Redesigning an antibody Fv against protein bdm

The target is protein bdm: MFTYYQAENSTAEPALVNAIEQGLRAQHGVVTEDDILMELTKWVEASDNDILSDIYQQTINYVVSGQHPTL

The starting Fv, with heavy (H:) and light (L:) chains each numbered sequentially, is: VH: EVQLLESGGGLVQPGGSLRLSCAVSGITFEFSDINWVRQAPGKGLEWIGIIYSPPFTLYATWAKGRFTISRDNSKNTVYLQMNSLRAEDTAVYYCARLSDIPLDPDDETLWGQGTLVTVSS VL: DIQMTQSPSSVSASVGDRVTITCQSSPSSSRPYVSWYQQKPGKAPKLLIYEDDNLESGVPSRFSGSGSGTDFTLTISSLQPEDFATYYCGGRRKYKLRTTFGGGTKVEIK

Predicted complex (target, then binder):
């Protein structure tokens, strides 16, 4: 279960989601919200950097909230 | 309310295979991350692995290659496939939510009742 | 992966005693969030303490947790008959769900 914490007026999360989507689309063609969430979860689990882990988790929360326009 | 119930345990010969099931009751299954944890008789808890939703999996190093976690969202069920079983795999197997995000009521820690797997000739 | 070293492996105590159980995490660069579990024979573990020092709902206030650096403790201020059980720490990093358990501490009647 995801915990939602809203970050007001952030541009980092949309940019990261777009970059992940583009990378996955180049590899697999079709990209779903689940594909993006799986990639972010993998990054969280692999990260040894707390700053990066915060960013990845905030991005997960952003995607789950339904705020991203194309998802 | 989310509840977890393991099934599929029993007696199996060394080298055999067994699939355990974890039935998740409640409307939040598609957001549930489910761990498998085992406990050999008289021993401590040993984390096996986790499956997220979406179904990214992660395993303890000793389990990777022999154990596979999967999920079927249409059946609200998580599975543990165990292959090449050995006597030391004899244990009670639990499925669990081990979330410790206390401000999210849907992220409460939950344990199933456990199912016994005995690996013996 | 975080490793959790729990001690002692057992403690013999009387009703009313103060009992302290410790876990030490390694490596020190990977400070965990620590949870504490109680397990009675034939039962699944039960969460007592989450995120080092937060008491789970319904758990008696005689249980408390603390953590500093890599050293974490569970304290039972006045042991009760229902507290004879085995206790485990579980560690994970922030946002991660991979969990490592300590070896357990059996609290027995003296």
């Amino acid at each position: 279960m995801f915990t939602y914490y809203q970050a007001e007026n952030s541009t980092a999360e949309p940019a990261l989601v777009n970059a992940i989507e583009q990378g996955l689309r180049a590899q697999h063609g079709v990209v779903t919200e689940d594909d993006i969430l799986m990639e972010l979860t993998k990054w969280v689990e692999a990260s040894d950097n707390d700053i990066l882990s915060d960013i990845y988790q905030q991005t997960i929360n952003y995607v789950v909230s339904g705020q991203h326009p194309t998802l | 309310e989310v509840q977890l119930l393991e099934s599929g345990g029993g007696l199996v010969q060394p080298g055999g295979s067994l699939r355990l099931s974890c039935a998740v009751s409640g409307i939040t299954f598609e957001f549930s991350d489910i761990n498998w944890v085992r406990q050999a008789p008289g021993k401590g808890l040993e984390w096996i692995g986790i499956i997220y939703s979406p179904p990214f999996t992660l395993y303890a190093t000793w389990a990777k290659g022999r154990f596979t976690i999967s999920r079927d969202n249409s059946k609200n069920t998580v599975y543990l496939q165990m292959n090449s079983l050995r006597a030391e795999d004899t244990a009670v197997y639990y499925c669990a939510r081990l979330s410790d995000i206390p401000l999210d009521p849907d992220d409460e820690t939950l344990w199933g009742q456990g199912t016994l797997v005995t690996v013996s000739s | 992966d975080i490793q959790m070293t729990q001690s002692p492996s057992s403690v013999s105590a009387s009703v009313g005693d103060r009992v302290t159980i410790t876990c030490q995490s390694s490596p020190s660069s990977s400070r965990p969030y620590v949870s504490w579990y109680q397990q009675k024979p034939g039962k699944a573990p039960k969460l007592l303490i989450y995120e080092d020092d937060n008491l789970e709902s319904g758990v008696p206030s005689r249980f408390s947790g603390s953590g500093s650096g890599t050293d974490f403790t569970l304290t039972i201020s006045s042991l009760q008959p229902e507290d004879f059980a085995t206790y485990y720490c579980g560690g994970r990093r922030k946002y991660k769900l991979r969990t490592t358990f300590g070896g357990g501490t059996k609290v027995e009647i003296k």

All structures and changes in binding described here are computed predictions, not measurements.

The first step makes H:F31→Y and H:F56→Y. What the pair does is boost predicted binding. In CDR-H2, H:F56 lies against the target's M38, T41 and K42 (target residues carry no prefix). As the pose shifts, the tyrosine keeps T41 and K42 but trades M38 for E45, and its hydroxyl may suit these polar neighbors. H:Y31 newly grazes M1, while H:I101 gains Y4 and L:Y95 gains Y5. Neither change can be credited alone, and both enter the parent sequence.

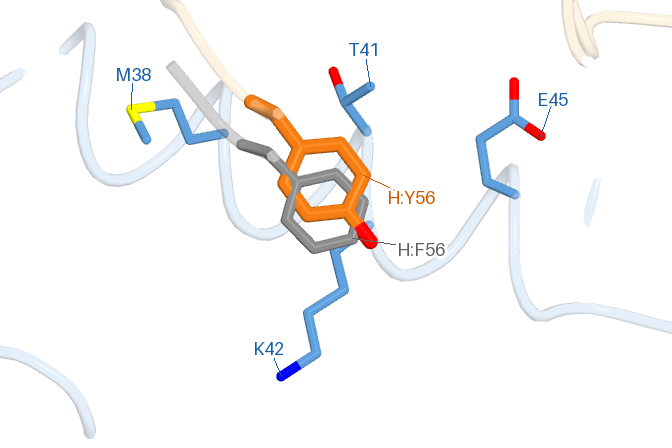
H:F56→Y beside target M38, T41, K42 and E45, with the old side chain gray, the new one orange and the target's residues blue. In every panel, a dashed line is a polar contact in that particular model; the description keeps to bonds found in a majority of the models.

The next step, H:P54→V with H:D104→N, is a non-event for predicted binding. Valine keeps the proline's contacts with L37 and M38 and exchanges D34 for F2, so another small nonpolar residue seems acceptable here. H:N104 gives up a faint touch on T3, H:P55 loses M38 and H:I101 loses Y4. The parent stays.

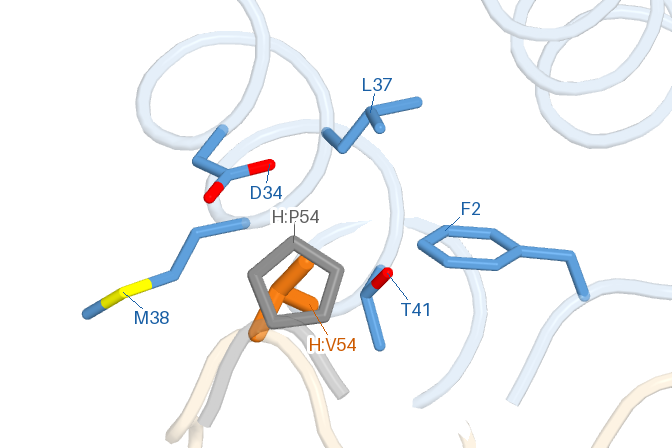
H:P54→V with target F2, D34, L37, M38 and T41.

The variant with H:S53→L and H:I101→T is predicted to bind far worse and is dropped. It cannot be placed reliably on the target. In the parent, H:S53 only brushes F2, and H:I101 rests on Y4 and Y5. Leucine may crowd CDR-H2, and threonine offers the rings less nonpolar surface, but the effects cannot be separated.

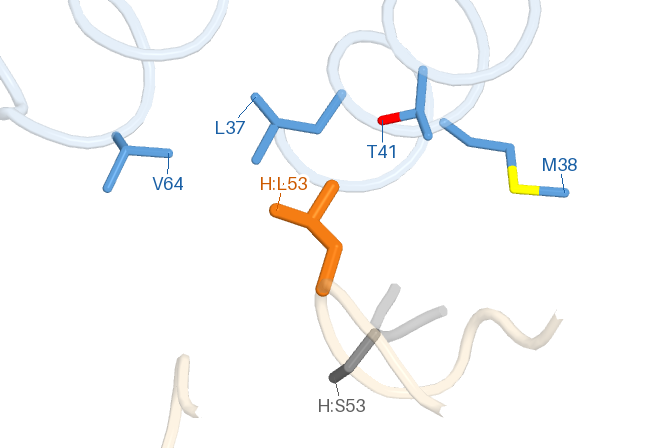
H:S53→L with target L37, M38, T41 and V64.

Modeling suggests that H:P55→A, H:R97→L, H:D104→T and L:K94→G together greatly loosen binding. No dependable pose emerges. Glycine removes the salt bridge from L:K94 to D54 and makes CDR-L3 more flexible. The other changes alter a contact with M38 and marginal ones with Y4 and T3, so the blame cannot be assigned. The parent is retained.

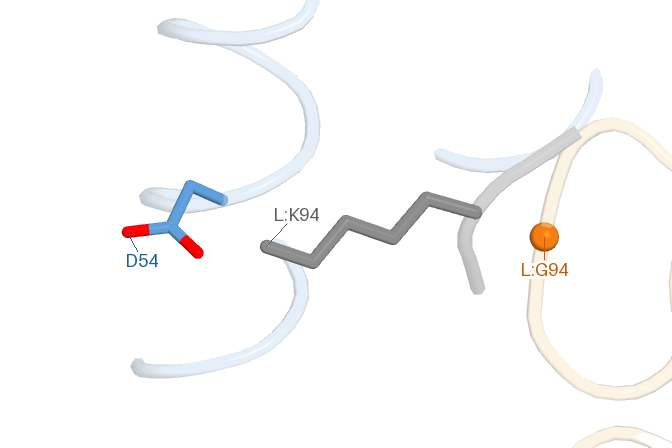
L:K94→G near target D54, with the variant laid onto the parent's pose.

With H:S53→G and H:D107→E, the predicted strength of binding shrinks. Position 53 still just reaches F2, and position 107 has no lasting contact in either form. The losses are next door, where H:P54 leaves D34 and L37 and H:P55 leaves M38. Serine may help hold the loop in a shape that presents these prolines. Neither change is kept.

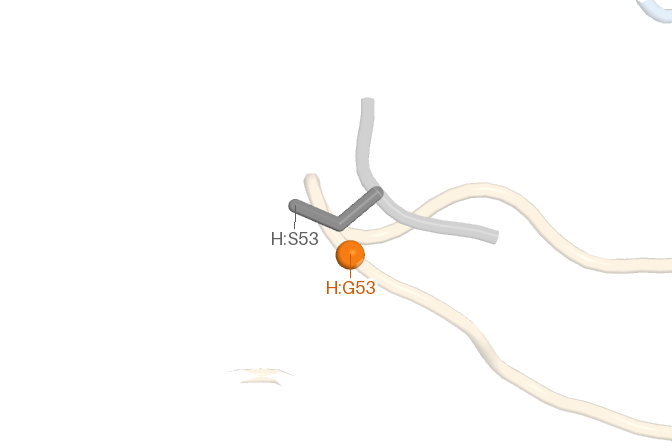
H:S53→G, with no target residue close enough to be drawn.

What happens to predicted binding with H:Y31→F, H:L103→F and H:D104→N is that it goes down. These positions lose their light contacts with M1, Y4 and T3, respectively, and H:I101 slips off Y4. Undoing the earlier change at position 31 hints that its hydroxyl is useful, although CDR-H3 changes too. The parent stands.

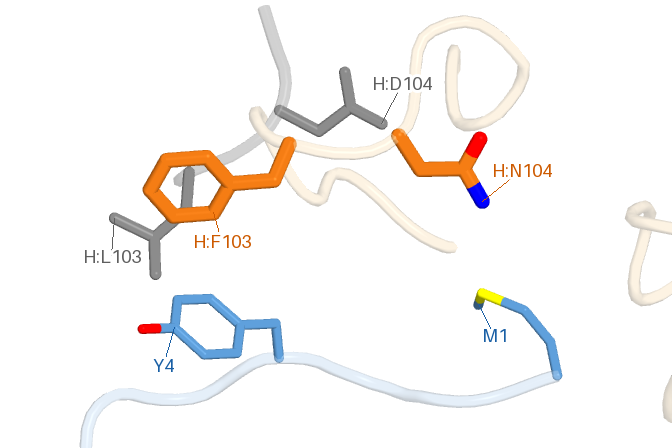
H:L103→F and H:D104→N near target M1 and Y4, with the parent laid onto the new pose.

What L:R31→I and L:R93→Q do is sharply reduce predicted binding. The variant has no trustworthy pose and is set aside. L:R31 has no steady partner in the parent, but L:R93 forms a salt bridge with D50, which neutral glutamine cannot reproduce. Removing positive charge near this acidic stretch is a plausible cause.

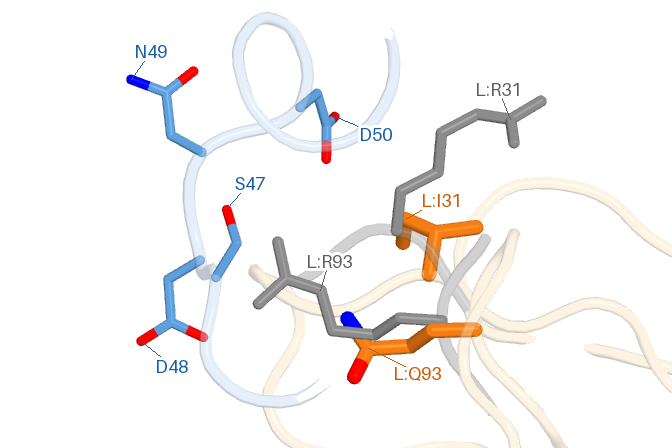
L:R93→Q and L:R31→I with target S47, D48, N49 and D50.

The combination of H:Y52→F, H:S53→E, H:D107→V and L:R98→E is a large predicted loss for binding. Its placement is uncertain, and it is discarded. H:Y52 normally sits against T41 and E45 and hydrogen-bonds to E45; phenylalanine lacks the necessary hydroxyl. The new glutamates may also be repelled by the acidic target, especially at L:98, where arginine skims E45.

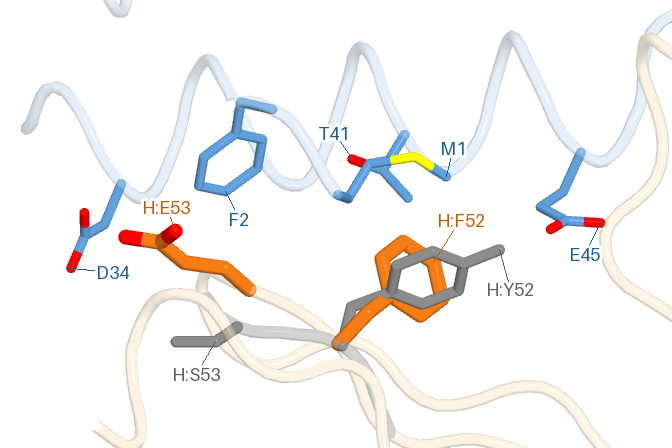
H:Y52→F and H:S53→E with target M1, F2, D34, T41 and E45, the variant laid onto the parent's pose.

The variant with H:R97→S, H:I101→R, H:L103→F and L:Y95→F shows no real gain or loss in predicted binding. In a shifted pose, L:F95 still covers S53, D54 and Q57, but loses Y5 and the hydrogen bond to D54. The salt bridge of L:K94 also goes, and CDR-H3 exchanges Y4 and Y5 for a slight touch of H:R101 on T3. The contacts do not explain why these losses cost so little. The parent is unchanged.

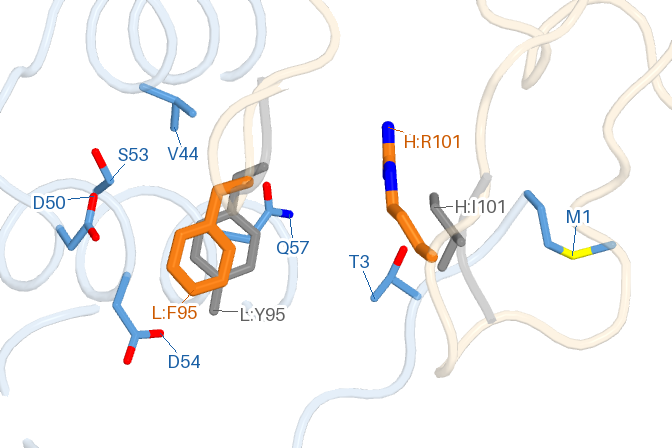
L:Y95→F and H:I101→R with target M1, T3, V44, D50, S53, D54 and Q57.

Modeling suggests that H:Y52→K, H:L58→A and L:Y95→V make binding much looser than the parent's. No convincing complex forms, and the variant is rejected. Both tyrosine rings are gone, one from T41 and E45 and the other from S53, D54 and Q57, while alanine shortens a side chain that leans on E45. Lysine's favorable charge seems unable to offset so much lost surface.

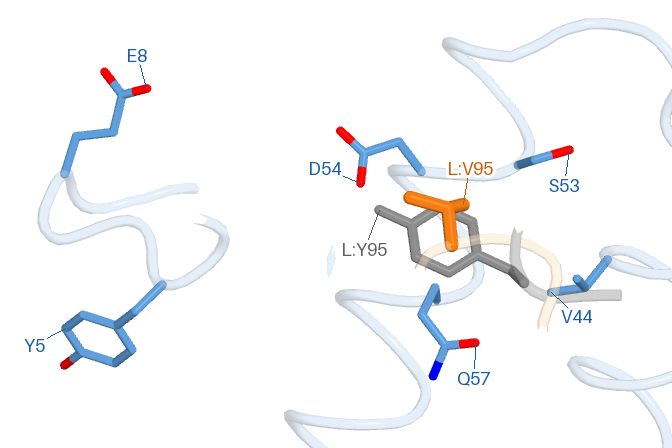
L:Y95→V with target Y5, E8, V44, S53, D54 and Q57.

With H:I101→L, H:L103→G and L:S30→L, the predicted strength of binding grows. The pose shifts: the two heavy-chain positions release Y4 and Y5, and L:Y95 also leaves Y5. In exchange, L:L30 reaches D48, where serine had no steady contact, and L:K96 gains a salt bridge to the same aspartate. Holding the D48 loop appears more valuable than touching the target's N-terminus. All three changes join the parent.

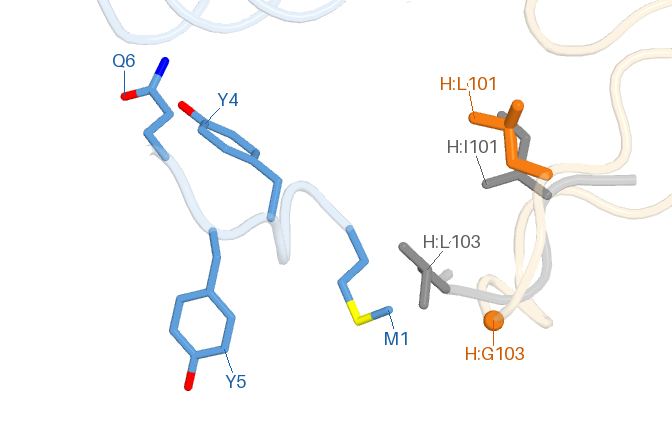
H:I101→L and H:L103→G with target M1, Y4, Y5 and Q6.

With H:P55→L, H:L58→S and L:Y95→F, predicted binding goes down steeply. The pose is unresolved, and the parent stays. L:F95 cannot hydrogen-bond to D54, but it was tolerated earlier in different company. Suspicion therefore leans toward CDR-H2, where leucine adds bulk beside M38 and serine offers E45 less surface.

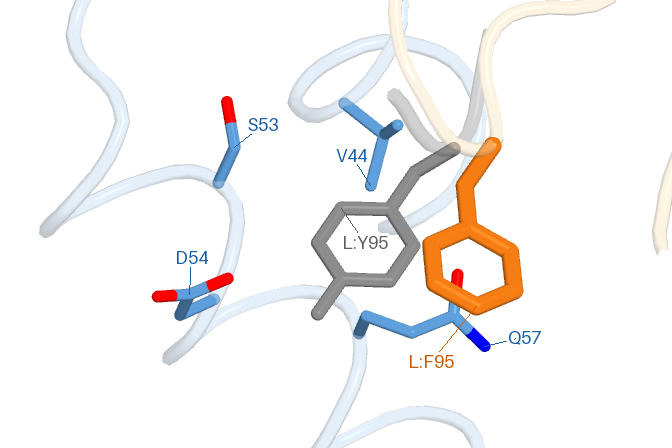
L:Y95→F with target V44, S53, D54 and Q57, the variant laid onto the parent's pose.

What H:Y52→L and L:R93→Y do is severely weaken predicted binding. The Fv finds no settled position, and neither change is kept. Leucine cannot supply the hydrogen bond from H:Y52 to E45. Tyrosine lacks the charge of L:R93, which in this parent pairs with D50 and hydrogen-bonds to the D48 backbone. Either loss could be responsible.

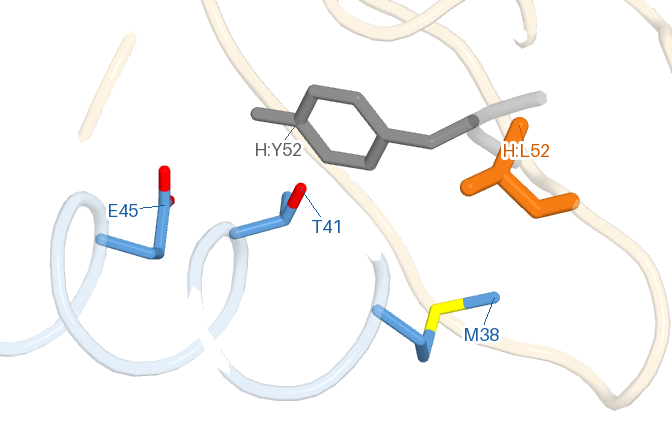
H:Y52→L with target M38, T41 and E45.

Taken together, H:G103→M, L:K96→Y and L:L97→K are a major predicted loss for binding. The variant gives no credible pose and is abandoned. In the parent, L:K96 lies along V44 and E45, hydrogen-bonds to the backbone of E45 and S47, and pairs with D48. A rigid, neutral ring probably cannot do all that. By comparison, H:G103 has no steady contact, and L:L97 bonds to E45 through backbone.

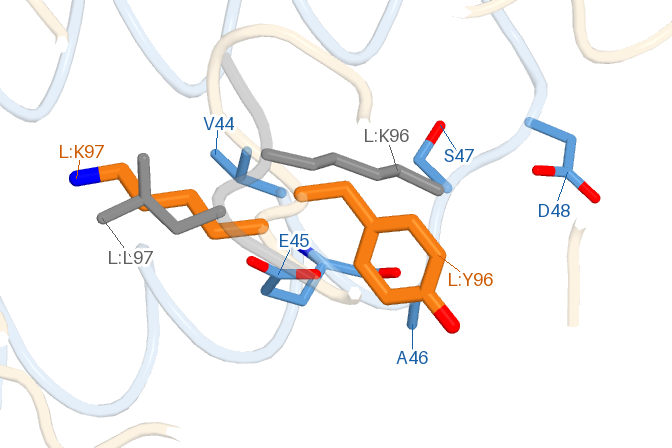
L:K96→Y and L:L97→K with target V44, E45, A46, S47 and D48, the variant laid onto the parent's pose.

The variant with H:P54→I, H:L58→E and L:Y95→W is another drop, predicted to bind far worse. No reliable structure shows why. Glutamate at H:58 would face the like charge of E45, tryptophan may be too large for the site at S53, D54 and Q57, and isoleucine adds bulk against L37 and M38.

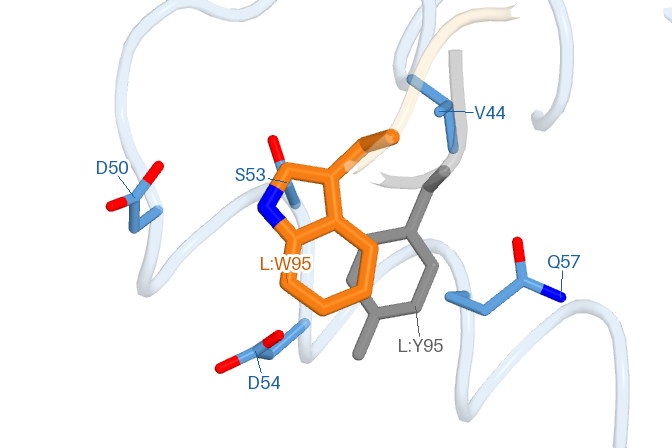
L:Y95→W with target V44, D50, S53, D54 and Q57, the variant laid onto the parent's pose.

The modeled complex suggests that H:P55→G, H:L58→I, H:G103→L and L:L97→I loosen binding drastically. H:I58 keeps E45, but H:G55 now only brushes M38, and L:I97 only brushes E45, without the former backbone hydrogen bond. H:L103 grazes Y4, Q57, Q58 and N61. Elsewhere H:Y31 gains V64, and L:R93 and L:R98 form salt bridges with D48 and E45. These contacts do not account for so large a fall. The parent is retained.

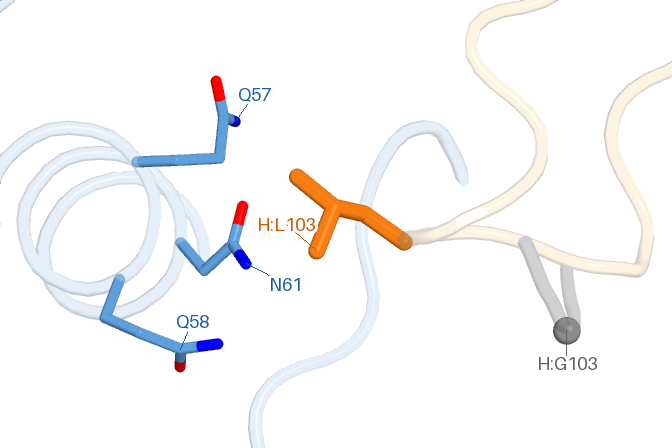
H:G103→L with target Q57, Q58 and N61, the parent laid onto the new pose.

For the variant with H:E30→R and H:P55→G, the expected strength of binding grows. The glutamate had no steady contact, whereas arginine forms salt bridges with E33 and D34. In the shifted pose, H:Y31 settles against E33 and L37 and hydrogen-bonds to E33. H:G55 barely reaches M38, L:L30 loses D48, and L:R93 loses D48 and D50. The charge reversal is the likeliest source of the gain, though it is not tested alone. Both changes enter the parent.

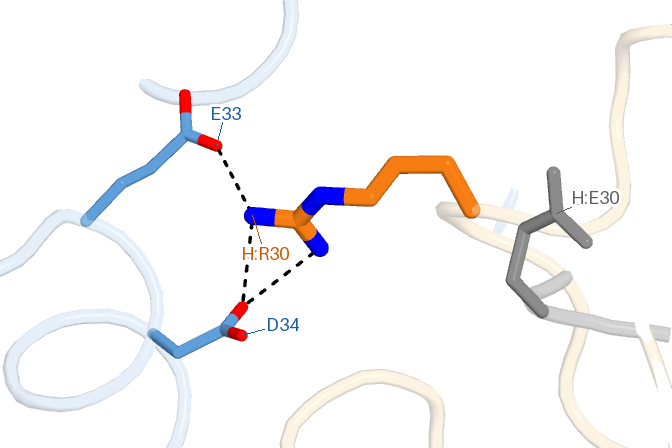
H:E30→R with target E33 and D34.

What happens to predicted binding with H:L58→K, H:P102→Y, H:P105→T and L:L97→K is that it goes up. H:K58 lies against E45 as leucine did, adding a complementary charge without a salt bridge. L:K97 trades a faint touch on E45 for one on Q57, and neither CDR-H3 position has a steady contact before or after. As the pose moves, L:L30 regains D48, and L:R98 rests on E45 and forms a salt bridge with it. Added positive charge may explain the gain, and all four changes are kept.

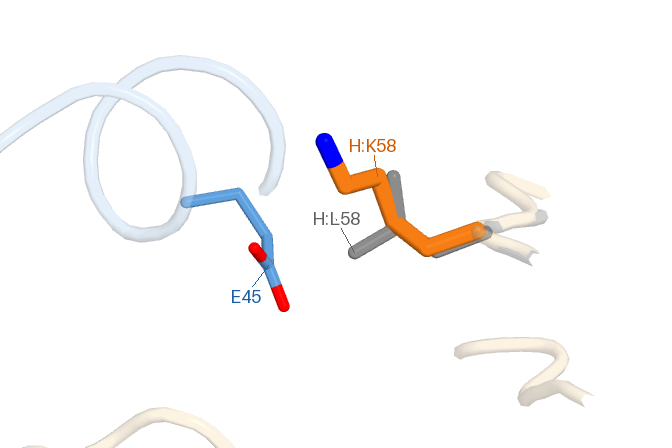
H:L58→K with target E45.

This variant is the best overall and is predicted to bind far better than the starting Fv: VH: EVQLLESGGGLVQPGGSLRLSCAVSGITFRYSDINWVRQAPGKGLEWIGIIYSPGYTKYATWAKGRFTISRDNSKNTVYLQMNSLRAEDTAVYYCARLSDLYGDTDDETLWGQGTLVTVSS VL: DIQMTQSPSSVSASVGDRVTITCQSSPSSLRPYVSWYQQKPGKAPKLLIYEDDNLESGVPSRFSGSGSGTDFTLTISSLQPEDFATYYCGGRRKYKKRTTFGGGTKVEIK

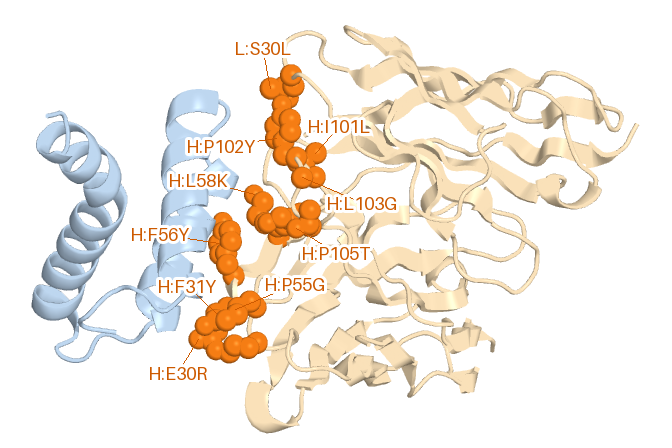
The whole final complex, with the target pale blue, the binder pale orange and side chains that differ from the start as orange spheres.

The predictions favor a binder that meets this target's acidic residues with positive charge: H:R30 at E33 and D34, L:R93 and L:K96 at D48, L:K94 at D54, and L:R98 and H:K58 at E45. They favor tyrosines that combine a broad ring with a hydroxyl: H:Y31 at E33 and L37, H:Y52 at T41 and E45, H:Y56 along M38 to E45, and L:Y95 at S53, D54 and Q57, where phenylalanine can be tolerated. A compact nonpolar residue at H:54 suits L37 and M38, L:L30 adds surface against D48, and CDR-H3 needs no steady contact.

The predictions disfavor acidic residues near E45, replacement of H:Y52, H:S53, L:R93 or L:K96, and valine or tryptophan at L:95. Because every step combines changes, these preferences are inferences from groups of changes and are unproven for any single position.